Researcher: A phenylalanine follows a glutamate and a histidine in one loop of our target, a Rad60/SUMO-like domain-containing protein from Caenorhabditis. The binder is a 94-residue minibinder.

Target sequence: MSKVEVVEEPRKLAVRVIKQNHLEIHYFIKPNTPMRLLKRQFARELAMDINKLCFLFGEHFVAFNDTAEKMGLRNLDVIRVFEIAVEQPGVYGVVQKRRTAE

Starting binder: MEKLYKLLIKSLNKFEEDIDRQEFNQLGYNTMVLIGLYFKDDPKKAKELNKKVKKLMKEYKKKFLKAEKEIKDPKKRLEAIKEIIEELYKKLLE

The predicted pose of the binder on its target:
Amino acid sequence: MSKVEVVEEPRKLAVRVIKQNHLEIHYFIKPNTPMRLLKRQFARELAMDINKLCFLFGEHFVAFNDTAEKMGLRNLDVIRVFEIAVEQPGVYGVVQKRRTAE
Amino acid sequence: MEKLYKLLIKSLNKFEEDIDRQEFNQLGYNTMVLIGLYFKDDPKKAKELNKKVKKLMKEYKKKFLKAEKEIKDPKKRLEAIKEIIEELYKKLLE
């Protein structure tokens, strides 16, 4: 809103969060709602660890502290959710109880 | 590969606040997902690159943890972490 400020009623927008062939939930959020809340709720509905899910808007990652305003989300835009597949024991989850001092 | 690099850098540059361990690990996982999408018609290449992401994330986690411990100013720490991750992305796409 750098140059022009339109007098607008604050409004919520609907964001469609879709994990293909599994779950679709519409979240009604404010433009400044942190996306970590949406990500947490969706992971809870899947009964999955949020760290095993990737949330994309278009080709861009949805970070925990993003907001609809920062991302340019519009009403009824889609966030796609992907499960992070670990076909081999992974660096992050199965690397044998490594310490953080690695 | 240039388009993938630009997308990764654009996503990285959106961070205005600290990148913690959870977000650092998430960036690695997200990168693997994006590689899979970008190379959906070449799964052999995607698998090759994902192995490289896993290796680089392990290597650069040590640099990340060192920066997290040693740099106290949040703005300088964020900058250092972005440089670490940017170097990771450059090595990924060499």

What are your answers based on?

Modeller: Every structure and binding outcome is a prediction from a modelled interface, not a measurement. Each design is compared with the template, the best design so far.

Researcher: How does E23→D, in binder helix 2, compare with the starting template in affinity?

Modeller: It is predicted to fall short. Aspartate keeps the charge on a shorter side chain, but neither version settles reliably on the target, so contacts cannot explain the difference. E23 stays.

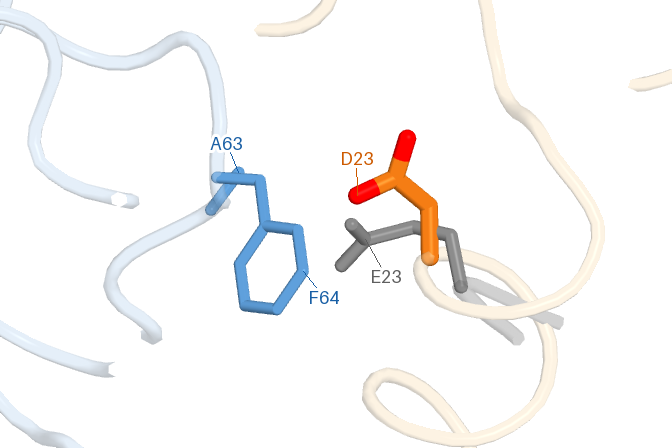
E23→D near target A63 and F64, with the old side chain gray, the new one orange and target residues blue. Throughout, dashed lines are the polar contacts of just the one model drawn; the discussion ignores those that don't recur across predictions.

Researcher: Is binding diminished by K14→R, in helix 1?

Modeller: No, predicted binding is enhanced, and this becomes the template. With lysine there was no dependable placement. Now R14 forms a salt bridge with target D66 and rests against target H60 and M71. Arginine's broad, flat guanidinium group can pair with an acid while lying against its neighbours, which may help fix the binder in place.

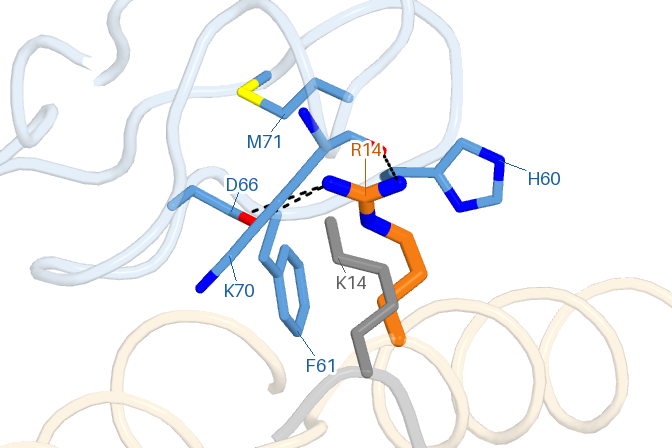
K14→R with target H60, F61, D66, K70 and M71.

Researcher: Is E23→L better, worse or the same?

Modeller: Far worse in the prediction, so it is dropped. In the template, E23 lies against target A63 and hydrogen-bonds to the backbone of target F64. Leucine's side chain cannot make that bond, and the binder's position becomes uncertain. Together with the aspartate result, this suggests that both reach and a polar tip matter.

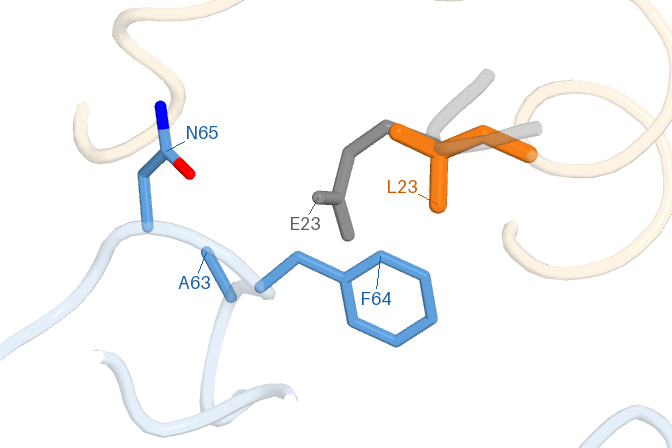
E23→L with target A63, F64 and N65.

Researcher: Does E17→F, in the loop after helix 1, make it bind better?

Modeller: No, it is expected to bind worse, and E17 stays. The glutamate forms a salt bridge with target K70, which the uncharged ring only grazes. Binder R14 gains a hydrogen bond to the backbone of target F61, but binder S11 loses one there. The binder also gives up K10's salt bridge to target E59 and R14's contact with target H60.

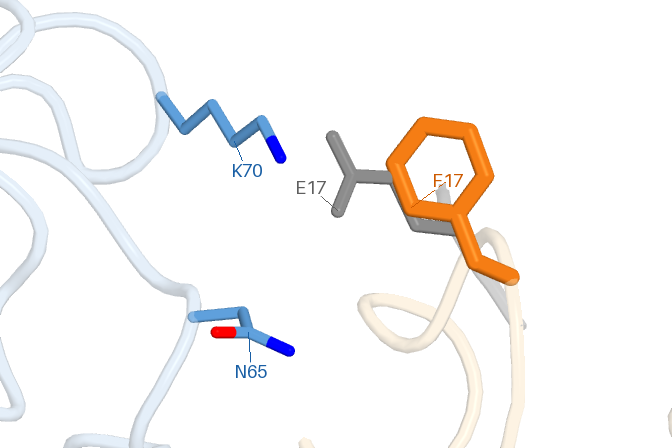
E17→F with target N65 and K70.

Researcher: So if I introduce Q22→L in helix 2, does binding go down?

Modeller: Yes, predicted binding drops sharply, so we keep Q22. Glutamine hydrogen-bonds to target N51 while leaning on target F64. Leucine could offer the ring a nonpolar surface but has no amide for the asparagine, which may be why no clear binding arrangement emerges.

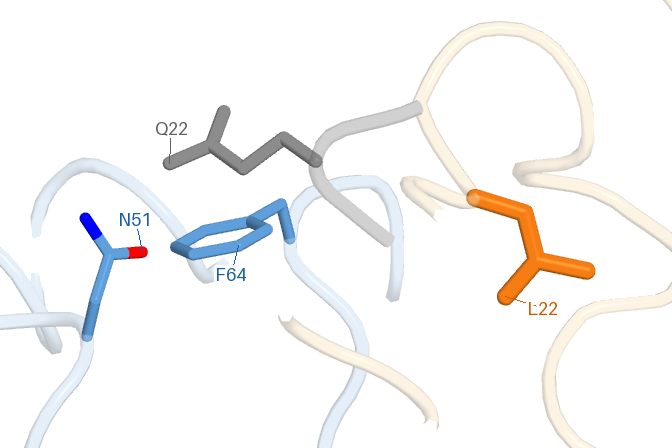
Q22→L, laid onto the earlier design's pose, with target N51 and F64.

Researcher: Should I expect L8→Q, in helix 1, to leave binding intact or change it?

Modeller: Expect it to stay about intact. L8 touches target F61, whereas glutamine finds no lasting partner. Binder K10, R14 and Y29 also lose their packing against target H60, M71 and I84, respectively. Those losses cost surprisingly little, and the leucine contact looks dispensable. With no gain, the template keeps L8.

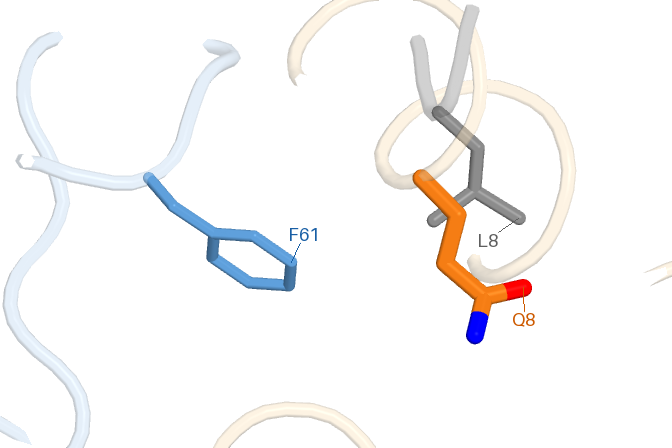
L8→Q with target F61.

Researcher: How does E17→Q/L27→A compare with the template in affinity?

Modeller: It falls short in the prediction, and neither change is kept. Glutamine removes the charge that paired with target K70, while alanine in helix 2 removes most of a side chain that covered target F61. The binder no longer has a well-defined position, and either change could be responsible.

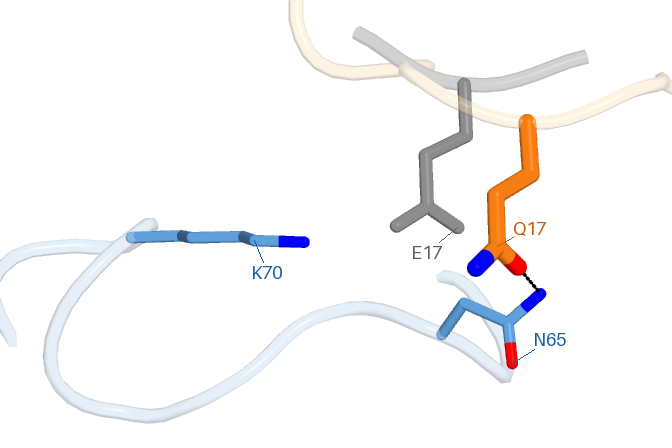
E17→Q with target N65 and K70.

Researcher: Is binding diminished by R14→Q?

Modeller: Yes, predicted binding is diminished, and R14 stays. Arginine pairs with target D66 and lies against target H60 and M71, but the shorter, neutral glutamine leaves the placement unresolved. Lysine did too, so charge alone seems insufficient, and arginine's reach and shape probably count.

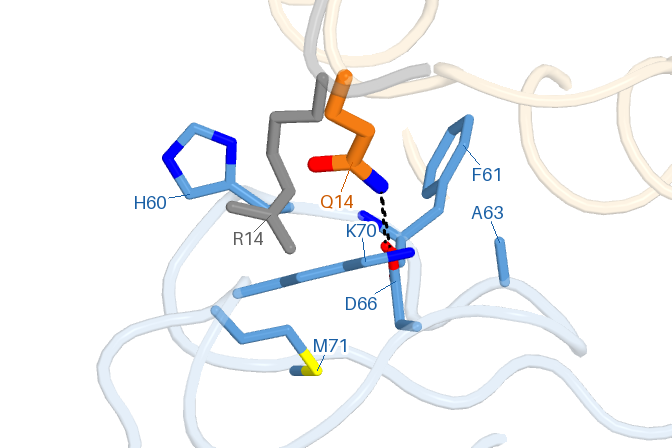
R14→Q with target H60, F61, A63, D66, K70 and M71.

Researcher: Is Q22→W/L34→S better, worse or the same?

Modeller: It is predicted to be far worse, and both are discarded. Tryptophan puts a bulky ring where glutamine bonded to target N51 and touched target F64. Serine puts a small polar group where L34, further along helix 2, packed against target F61. No convincing complex results, and the blame cannot be divided.

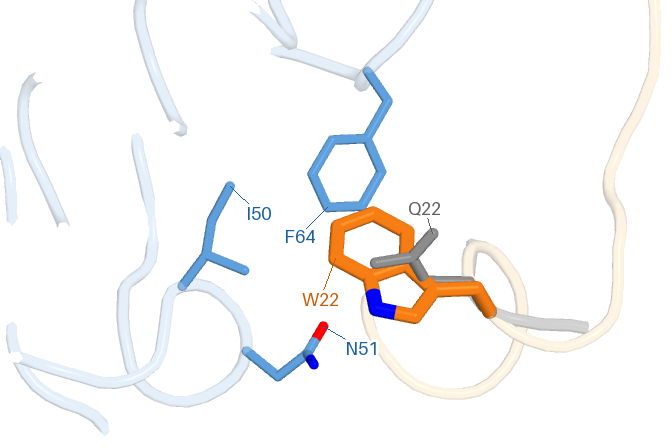
Q22→W, laid onto the earlier design's pose, with target I50, N51 and F64.

Researcher: Does L7→Q/Y29→N make it bind better?

Modeller: Yes, predicted binding goes up, and both changes enter the template. In helix 1, L7 simply rested against target E59. Glutamine keeps that contact and adds hydrogen bonds to the same residue's backbone and to target H60, so an amide seems suited to this polar loop. In helix 2, N29 touches target I84, as the tyrosine did. The gain comes despite losing the salt bridge from binder K10 to target E59, and neither change can take sole credit.

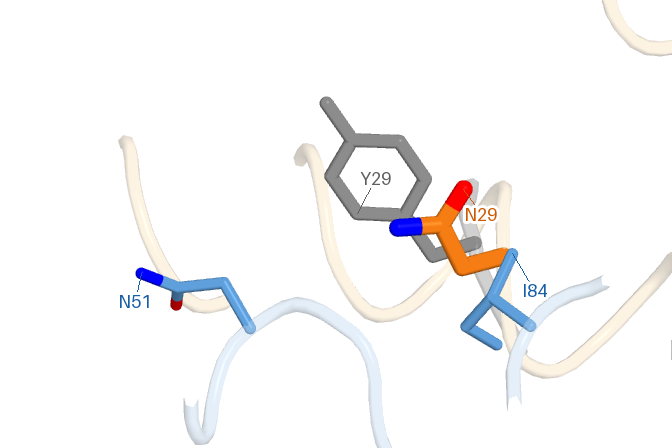
Y29→N with target N51 and I84.

Researcher: If I introduce E17→D/Y38→I, does binding go down?

Modeller: Yes, it drops in the model, so the template stands. E17 now reaches both N65 and K70 on the target, and the shorter aspartate keeps the salt bridge but loses the hydrogen bond to N65. In helix 2, Y38 lies against target E59 and hydrogen-bonds to it, while isoleucine makes no stable contact. Binder R14 gains a backbone bond to target F61, but binder L8 and L27 come away from that residue, and binder Q26 from target N51. Either change may contribute.

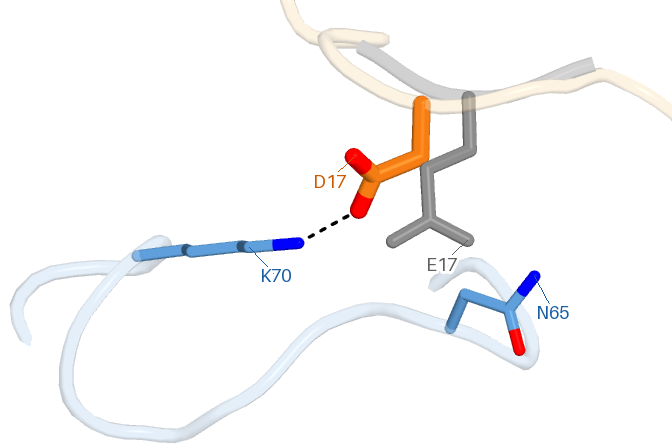
E17→D with target N65 and K70.

Researcher: Should I expect Q22→F to leave binding intact or change it?

Modeller: Expect a large change for the worse, so Q22 remains. The ring packs against target I50, N51 and F64, but the hydrogen bond to N51 disappears, as does binder Q26's contact with that residue. As with leucine, hydrophobic surface seems a poor substitute for the amide.

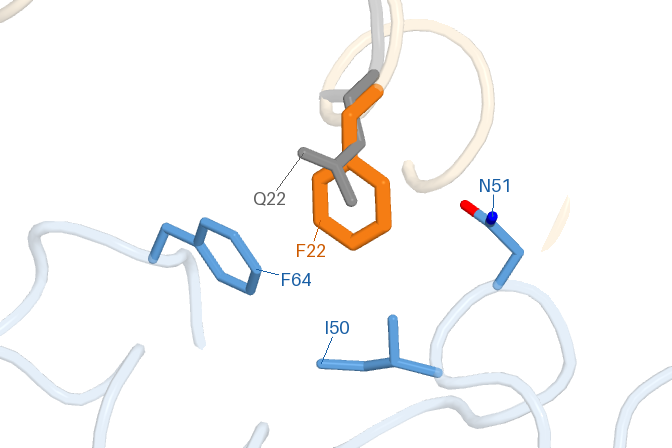
Q22→F with target I50, N51 and F64.

Researcher: How does Q7→H/E17→Q compare with the template?

Modeller: Its predicted affinity falls short, and neither change is adopted. Histidine keeps the packing and backbone bond at target E59 but misses the bond to target H60. Q17 only brushes target N65 and K70, where glutamate made a hydrogen bond and a salt bridge. Binder K10 regains its bridge to target E59 and R14 bonds to the backbone of target F61, while binder L8 and L27 lose touch with F61. The two changes' effects cannot be separated.

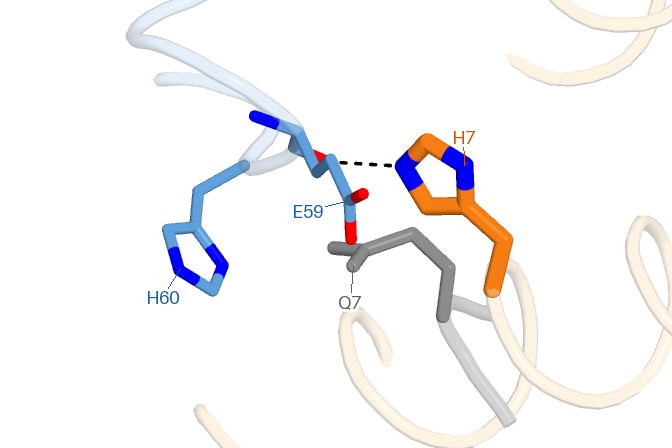
Q7→H with target E59 and H60.

Researcher: Is binding diminished by L37→I, in helix 2?

Modeller: Yes, it is diminished in the prediction, and L37 stays. Both side chains pack against F82 on a target strand, though binder Q26 loses contact with target N51. Isoleucine branches close to the backbone and might shift the helix, but the local contacts offer no clear explanation.

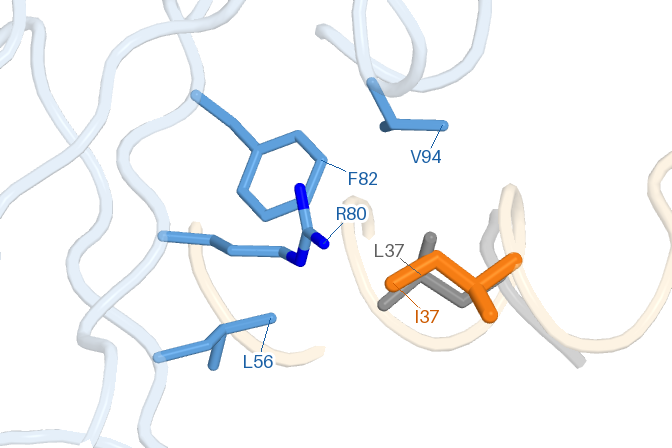
L37→I with target L56, R80, F82 and V94.

Researcher: Is L37→M better, worse or the same?

Modeller: About the same in predicted binding, so the template keeps leucine. Methionine preserves the contact with target F82 and also reaches target L56. A flexible nonpolar chain appears to fit this hydrophobic patch, but the extra reach brings no clear benefit.

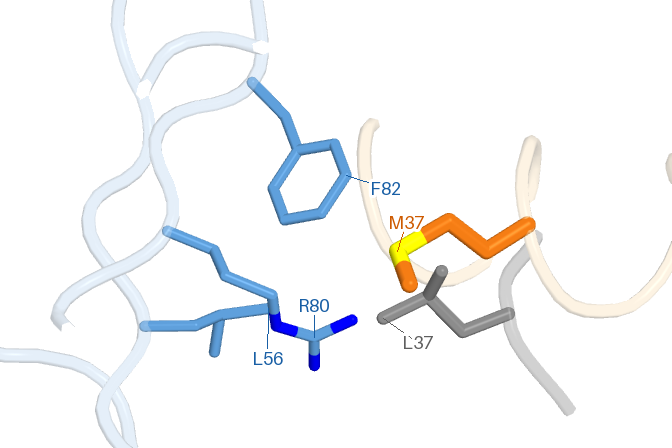
L37→M with target L56, R80 and F82.

Researcher: Does Q7→Y make it bind better?

Modeller: No, it is predicted to bind worse, and Q7 stays. Tyrosine still lies against target E59 but loses the hydrogen bonds to that residue's backbone and to target H60. Binder E23 also stops packing on target F64. Like leucine, tyrosine makes contact without those bonds, which supports a role for glutamine's amide.

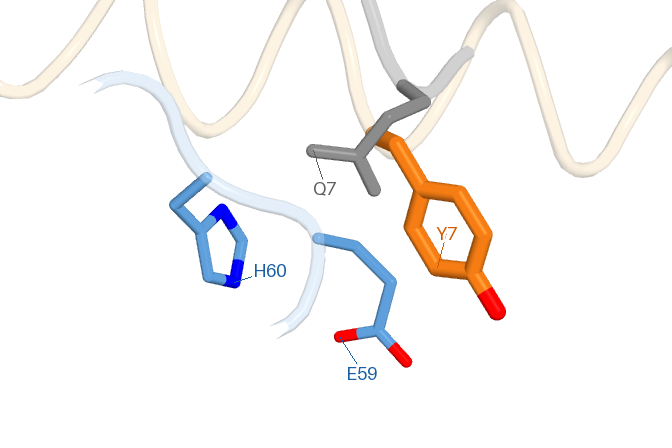
Q7→Y with target E59 and H60.

Researcher: If I introduce S11→N in helix 1, does binding go down?

Modeller: No, predicted binding rises greatly, and this becomes the template. Serine merely touched target F61. Asparagine hydrogen-bonds to the backbone of target E59 and F61 and nestles against target H60 and F61. Its amide can both donate and accept hydrogen bonds, which probably suits the loop's exposed backbone. Binder R14 trades its contact with target H60 for a bond to the backbone of target K70, and binder V33 now meets target L56.

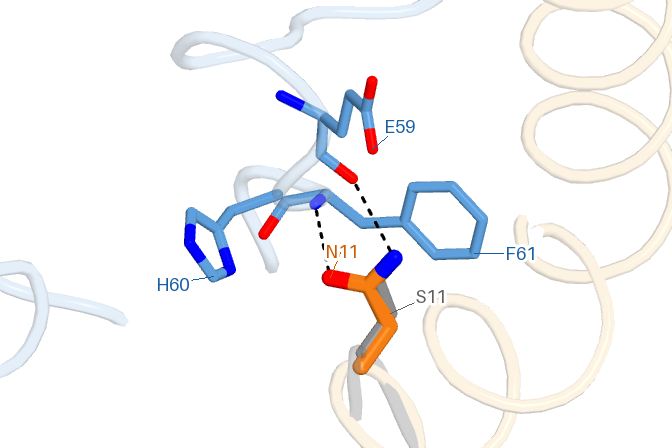
S11→N with target E59, H60 and F61.

Researcher: Should I expect Y89→D, in binder helix 4, to leave binding intact or change it?

Modeller: Expect it to become much worse, so Y89 stays. Tyrosine only skims target F61, and aspartate has no persistent contact, which hardly explains so large a loss. Binder N11 gains a hydrogen bond to target H60 but loses its bond to the backbone of target F61. Binder K10 and V33 also come off target H60 and L56, respectively. Perhaps the tyrosine supports the helices that do the binding.

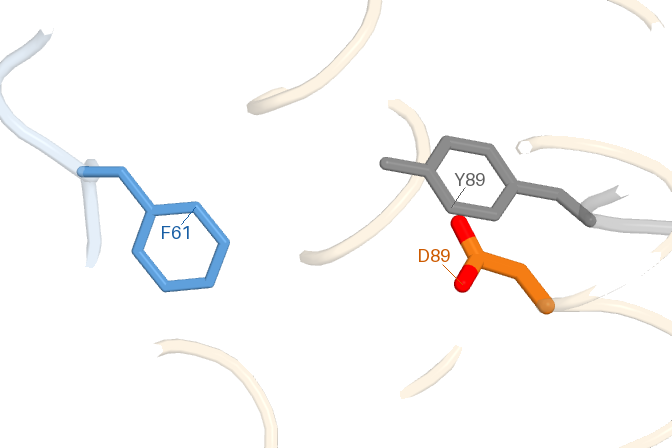
Y89→D with target F61.

Researcher: Which design is best overall?

Modeller: The one carrying L7→Q/S11→N/K14→R/Y29→N. It is predicted to bind far better than the start, with a confidently modelled interface.

Final binder: MEKLYKQLIKNLNRFEEDIDRQEFNQLGNNTMVLIGLYFKDDPKKAKELNKKVKKLMKEYKKKFLKAEKEIKDPKKRLEAIKEIIEELYKKLLE

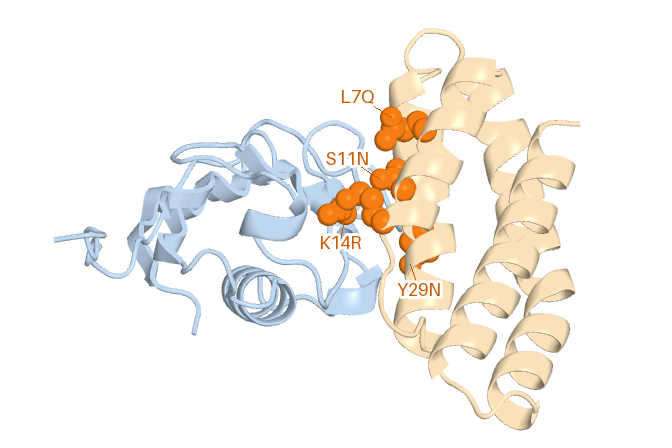
The final complex, with the target pale blue, the binder pale orange and side chains that differ from the start as orange spheres.

Researcher: What does this target want from a binder?

Modeller: The predictions favor well-placed polar groups around a hydrophobic centre. Binder L8, L27, N30 and L34 surround target F61, while binder V33 and L37 cover the strand patch around target F82. Binder position 37 takes leucine or methionine better than isoleucine.

On helix 1, they favor amides at 7 and 11 for the backbone of the target's E59 to F61 loop, and arginine at 14 for target D66. Glutamate is preferred at binder position 17, near target N65 and K70, although only its bond to N65 remains in the final model. Helix 2 does best with glutamine at 22 for target N51 and glutamate at 23 for the backbone of target F64. Binder N29 bonds to the backbone of target N51 and Y38 to target E59, though neither was changed alone.

The predictions argue against replacing the polar side chains at binder positions 7, 17, 22 and 23 with hydrophobic or aromatic ones, shortening those at 14 and 23, or putting an acid in place of Y89, even though it scarcely meets the target.